# Shaping a helical minibinder against an azoreductase

An arginine reached out from a loop of the target, an FMN-dependent NADPH-azoreductase from Comamonadaceae, offering both a positive charge to pair with and a long side chain to pack against. A 66-residue minibinder was modelled over this site. All structures and binding effects described here came from prediction, not laboratory measurement.

Target sequence: MTQLDIVGLCGSLRAGSINRMALNLVGRSMPQGMTLDTVELRDIPFFDGDVLAKGFPPSVLALRERIRKSDGVVIATPEYNFSIPGVLKNALDWVSRGDDQPFAHKPVAILSASPGPLGGARVQYDLRKVMLFMNAQVLAKPEVFIGAASGKFAPDGSCTDEATRNFASDQMAAFQRWIAGVQRMALA

Starting binder sequence: SEKEEIIEQIEEIMEKLSEALFKLDEIYWLLNVSGASKEAIEKVDKAMDAIIKALWLLSKILEELQ

That arginine, target R14, formed salt bridges with D45 and D49 on the binder's helix 2, which continued toward target P155. Helix 1 lay across target L13, I18, Y80 and P115. Each round made substitutions in the current lead, initially the starting binder, and was compared with it.

## Round 1: W29N+M48A

The W29N+M48A variant, modelled with the target, was seemingly a weaker binder. On helix 1, W29 had covered target L13, F46, G86 and V87, while M48 on helix 2 had rested against target R14. Both replacements removed nonpolar bulk, but the variant could not be placed reliably, leaving the cause open.

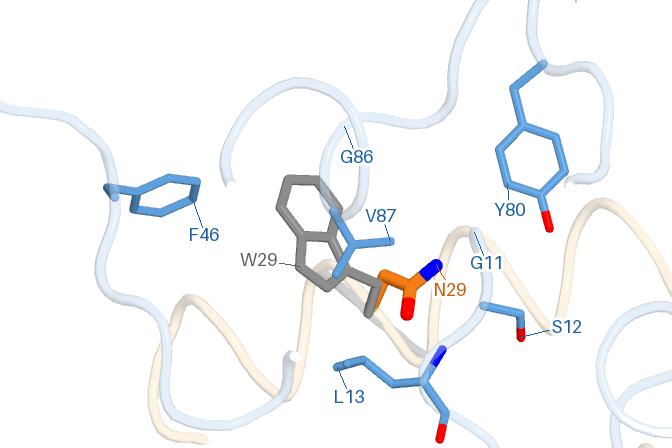
W29N laid onto the earlier pose near target L13, F46 and V87, with the old side chain gray, the new one orange and target residues blue. Dashes in these pictures mark polar contacts in a single prediction; some don't hold up in repeat predictions, and the text doesn't count them.

## Round 2: Y28R+N32Q

Y28R+N32Q likely disfavored complex formation, according to the prediction. Both original helix 1 residues had touched target L13 and hydrogen-bonded to target R42. No dependable arrangement emerged. An arginine near target R14 and R42 may have been repelled, although the longer glutamine could also have fitted poorly.

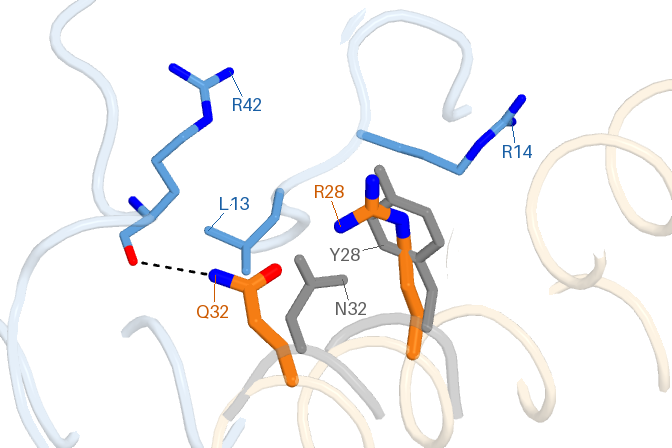
Y28R+N32Q beside target L13, R14 and R42.

## Round 3: E26L+Y28Q

With E26L+Y28Q, the modelled complex seemed more loosely bound. E26 on helix 1 had leaned on target Y80, and binder Y28 on target L13 and R14. The new contacts were uncertain, and losing the ring could not be separated from losing the acid.

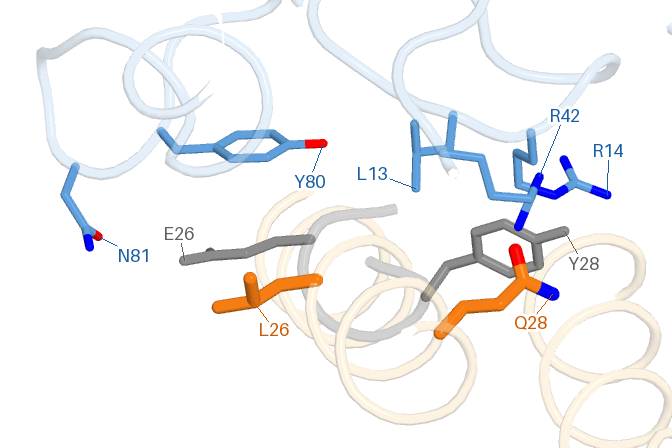
E26L+Y28Q among target L13, R14, R42 and Y80.

## Round 4: W29N+M48A+I52M

As a result of W29N+M48A+I52M, predicted affinity decreased. This repeated round 1 with a flexible methionine replacing the branched I52, which had met target P155 from helix 2. The addition did not restore a trustworthy binding geometry.

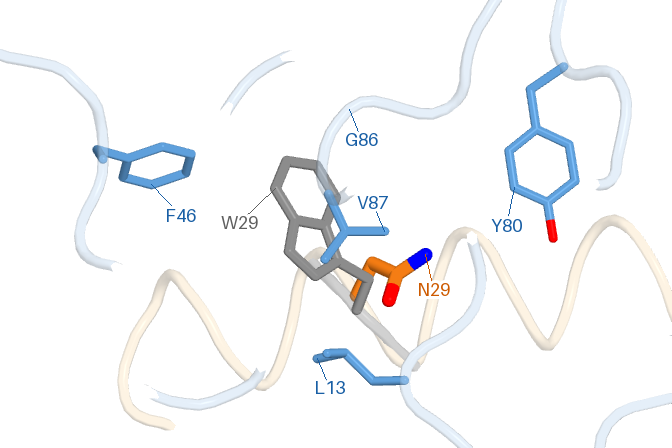
W29N laid onto the earlier pose near target L13, F46, Y80 and V87.

## Round 5: Y28W+D45K

What Y28W+D45K produced was weaker predicted binding. Binder D45 had held target R14 through a salt bridge and a backbone hydrogen bond, so lysine plausibly introduced repulsion. Tryptophan also lacked the hydroxyl that Y28 could offer target R42. With the variant's position unresolved, both explanations remained inferences.

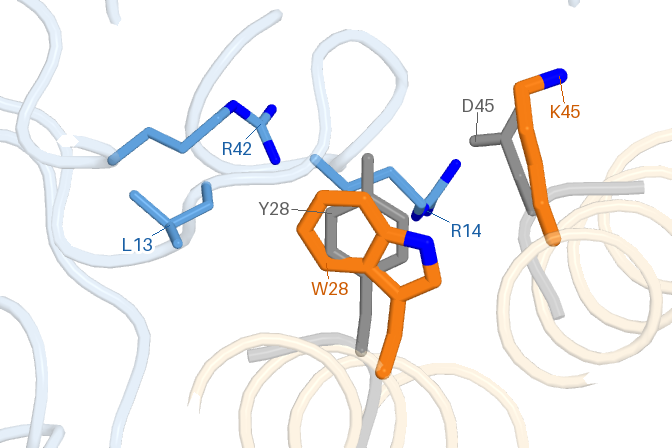
Y28W+D45K around target L13, R14 and R42.

## Round 6: W29N+I52M

The W29N+I52M variant, modelled with the target, was seemingly a far stronger binder. N29 gave up the tryptophan's contacts with target F46 and G86 but hydrogen-bonded to the backbone of target G11 and L13, a role well suited to a small amide. M52 reached beyond target P155 to I18, M21, F153 and A154, a largely nonpolar patch, while binder L55 drew away from target S150.

This became the current lead. It differed from the round 4 variant only in keeping M48, so alanine there had been costly in that sequence.

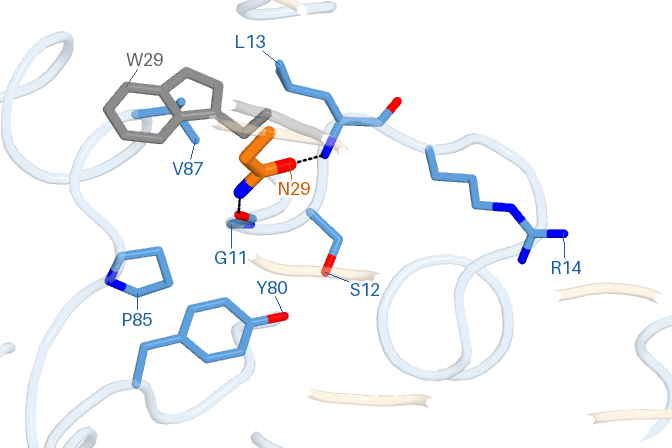
W29N beside target G11, S12, L13 and V87.

## Round 7: F22N+M52I

F22N+M52I was predicted to strongly disfavor complex formation. F22 on helix 1 had spanned target I18, A113, S114 and P115. Of these, N22 kept only P115, adding a hydrogen bond to the backbone of target E79. I52 retreated to target P155 alone. Lost packing at both positions probably outweighed the new bond.

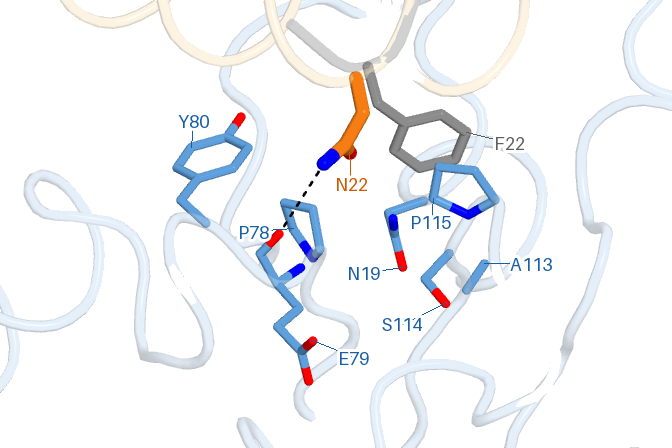
F22N among target E79, A113, S114 and P115.

## Round 8: D25E+N29D+M52N

With D25E+N29D+M52N, the modelled complex seemed far more loosely bound, and its geometry was unreliable. D25 on helix 1 had hydrogen-bonded to target S12 and Y80, and glutamate lengthened its reach. Unlike asparagine, the D29 side chain could not donate a hydrogen bond to the target backbone, while N52 was short and polar for a nonpolar patch. Any of these might have contributed.

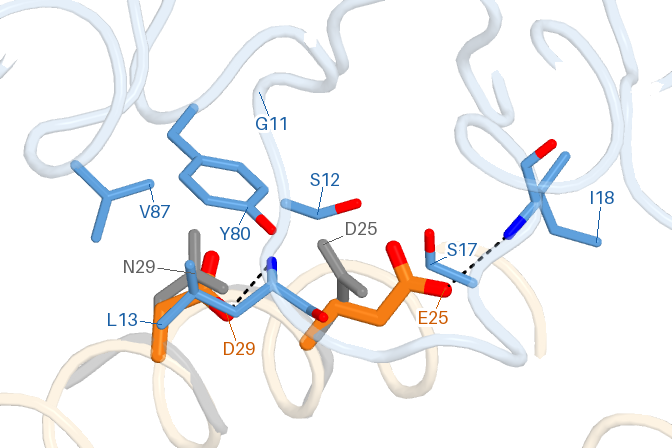
D25E+N29D near target G11, S12, L13 and Y80.

## Round 9: V33A+W56P

As a result of V33A+W56P, computed affinity fell. W56 on helix 2 had covered target A154, P155 and T160, whereas proline reached only P155 and may have distorted the helix. Binder M52 also lost target F153 and P155. On helix 1, A33 met target F46 in place of valine's glancing contacts with target L13 and V87.

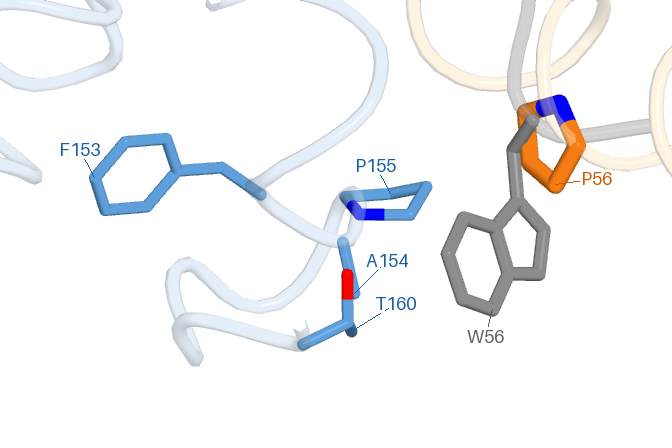
W56P facing target F153, A154, P155 and T160.

## Round 10: E26Y+N32T+K53Q

What E26Y+N32T+K53Q produced was tighter predicted binding. Y26 kept the packing and backbone hydrogen bond with target Y80, now offering an aromatic partner. T32 stayed on target L13 and rested against target R42 instead of hydrogen-bonding to it. On helix 2, Q53 settled onto target P155, which lysine had only grazed, and binder L21 gained contact with target I18. These modest packing changes may have added up, and all three substitutions entered the current lead.

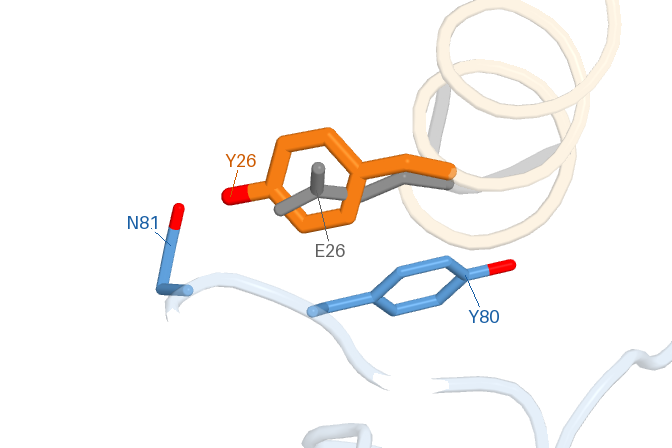
E26Y beside target Y80 and N81.

## Round 11: E19D+M48A

The E19D+M48A variant was seemingly a stronger binder in the model. Position 19 on helix 1 still only brushed target P115, and A48 still touched target R14. Elsewhere, binder D25 exchanged its hydrogen bonds to target S12 and Y80 for a salt bridge with R14 and contact with S17. Binder D45 traded its backbone hydrogen bond to that arginine for packing.

Alanine may have made room for this rearrangement, but the contacts did not explain why it was accepted here and costly in round 4. Both substitutions were carried forward.

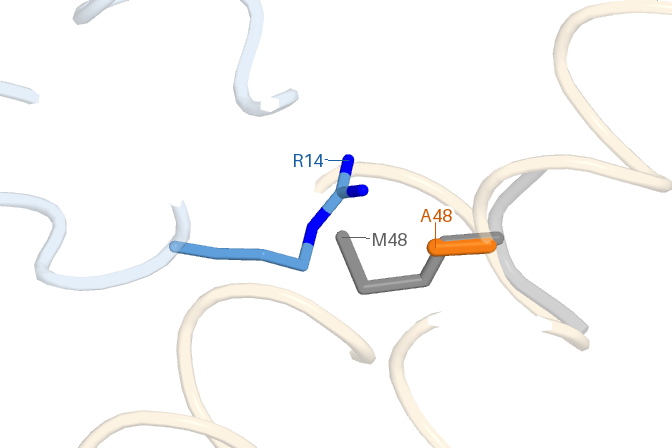
M48A next to target R14.

## Round 12: D19M+N29W+M52Y

D19M+N29W+M52Y likely disfavored complex formation by a wide margin, and the prediction gave no reliable placement. Tryptophan removed the amide that had bonded to the backbone of target G11 and L13, and tyrosine may have been too rigid for methionine's place by target I18 and M21. Binder D19 had made little contact.

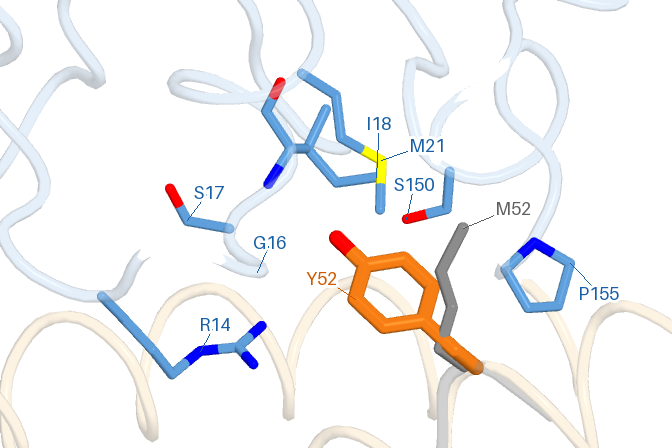
M52Y laid onto the earlier pose near target I18, M21 and P155.

## Round 13: F22N+Y28F+D45R

With F22N+Y28F+D45R, the predicted complex seemed much looser and had no well-defined arrangement. F22N removed the ring lying on target I18 and P115, and D45R put a positive charge where an acid had paired with target R14. Y28F removed only a hydroxyl, though its share of the loss was unknown.

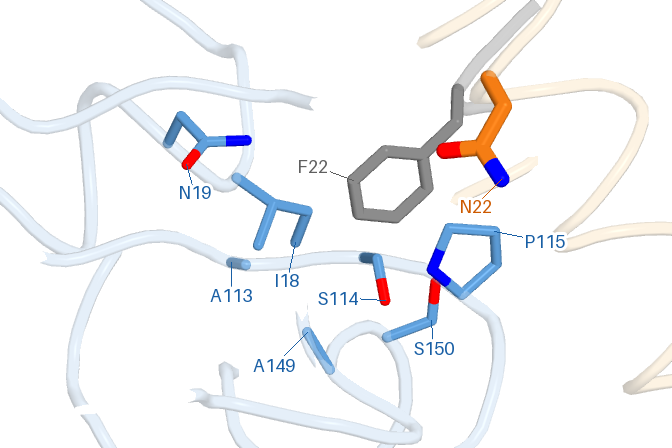
F22N laid onto the earlier pose near target I18, A113, S114 and P115.

## Round 14: S18T+D19V+M52Q

As a result of S18T+D19V+M52Q, expected affinity dropped sharply. Binder S18 had hydrogen-bonded to target S150, and placing branched threonine and valine side by side may have strained helix 1. Glutamine approximated methionine's length but brought polarity to the patch around target M21. The new contacts could not be assigned.

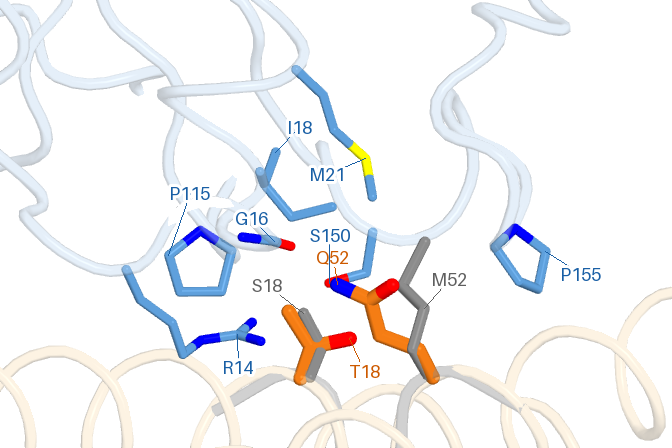
S18T+M52Q laid onto the earlier pose near target I18, M21, S150 and P155.

## Round 15: D25R+Q53H

What D25R+Q53H produced was far weaker predicted binding, without a credible docking position. Binder D25 had paired with target R14, so charge repulsion was a plausible cause. Histidine might also have disturbed the packing of binder Q53 on target P155.

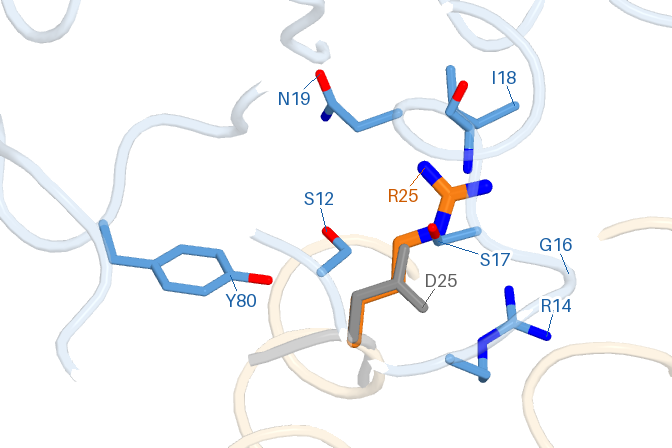
D25R laid onto the earlier pose near target S12, R14 and S17.

## Round 16: A48Q+L55A

The A48Q+L55A variant, as modelled, was seemingly a much weaker binder. Q48 added a hydrogen bond to target R14, but binder D25 lost its salt bridge there and returned to target S12 and Y80, reversing the shift of round 11. On helix 2, A55 lost leucine's faint contact with target S150. Glutamine may have competed with D25 for the arginine, although its effect was not isolated.

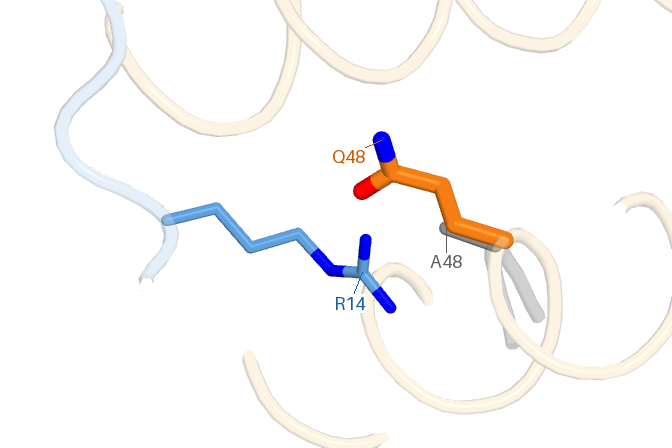
A48Q next to target R14.

## Round 17: D19E+D49G

D19E+D49G was computed to heavily disfavor complex formation, leaving the binding mode uncertain. Earlier leads had accommodated E19 beside target P115, so suspicion fell on glycine, which removed an acidic partner of target R14 and could have loosened helix 2. Neither change was tested alone.

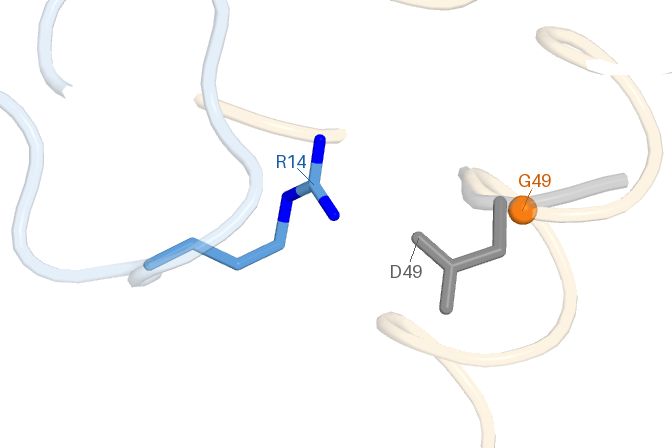
D49G laid onto the earlier pose beside target R14.

## Round 18: F22H+D25E+N29W

With F22H+D25E+N29W, the modelled complex seemed far less tightly bound, and the binder shifted. H22 left the patch around target P115 for target Y80. W29 regained target F46 and G86 at the expense of asparagine's hydrogen bonds to the target backbone. Binder S18 lost its bond to target S150, and binder Y26 parted from target Y80. E25 kept the salt bridge to target R14, which apparently could not offset these losses.

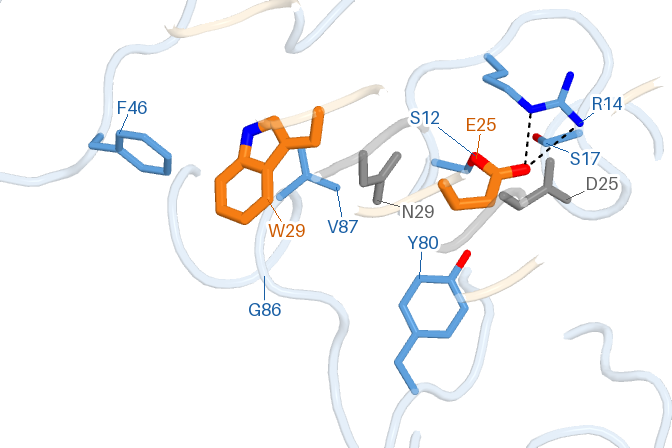
D25E+N29W among target S12, R14, F46, Y80 and V87.

## The final design

The best design was the lead from round 11, carrying E19D+E26Y+W29N+N32T+M48A+I52M+K53Q. It was predicted to bind far better than the start, with a confidently modelled interface.

Final binder sequence: SEKEEIIEQIEEIMEKLSDALFKLDYIYNLLTVSGASKEAIEKVDKAADAIMQALWLLSKILEELQ

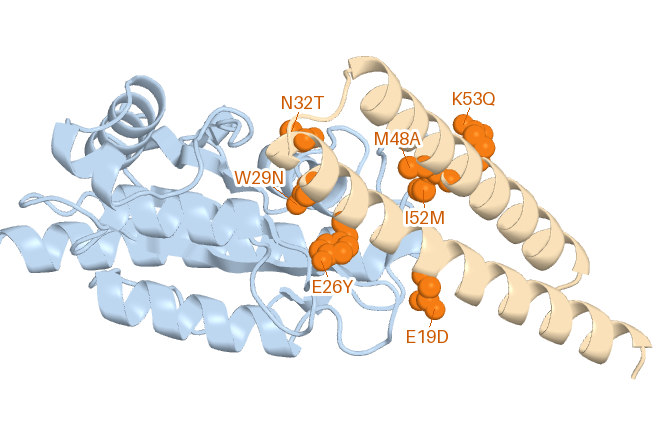
The whole final complex, with the target pale blue, the binder pale orange and side chains that differ from the start as orange spheres.

## What this target wants from a binder

The predictions favored acids at binder positions 25, 45 and 49 around target R14, with alanine at 48 suiting the final sequence but not every background. They also favored a small amide at 29 for the backbone of target G11 and L13, together with a flexible, nonpolar methionine at 52 between target I18, M21 and P155. That pair brought the largest predicted gain.

Aromatic side chains supplied much of the remaining modelled packing: binder F22 on target I18 and P115, Y26 on target Y80, Y28 on target L13 and R14, and W56 on target A154, P155 and T160. The binder's neutral polar S18, T32 and Q53 met target S150, R42 and P155, respectively.

Because substitutions came in groups, the warnings were inferences. The predictions argued against positive charges near target R14, small or polar replacements for binder F22, exchanging binder N29 or M52, and proline or glycine within helix 2.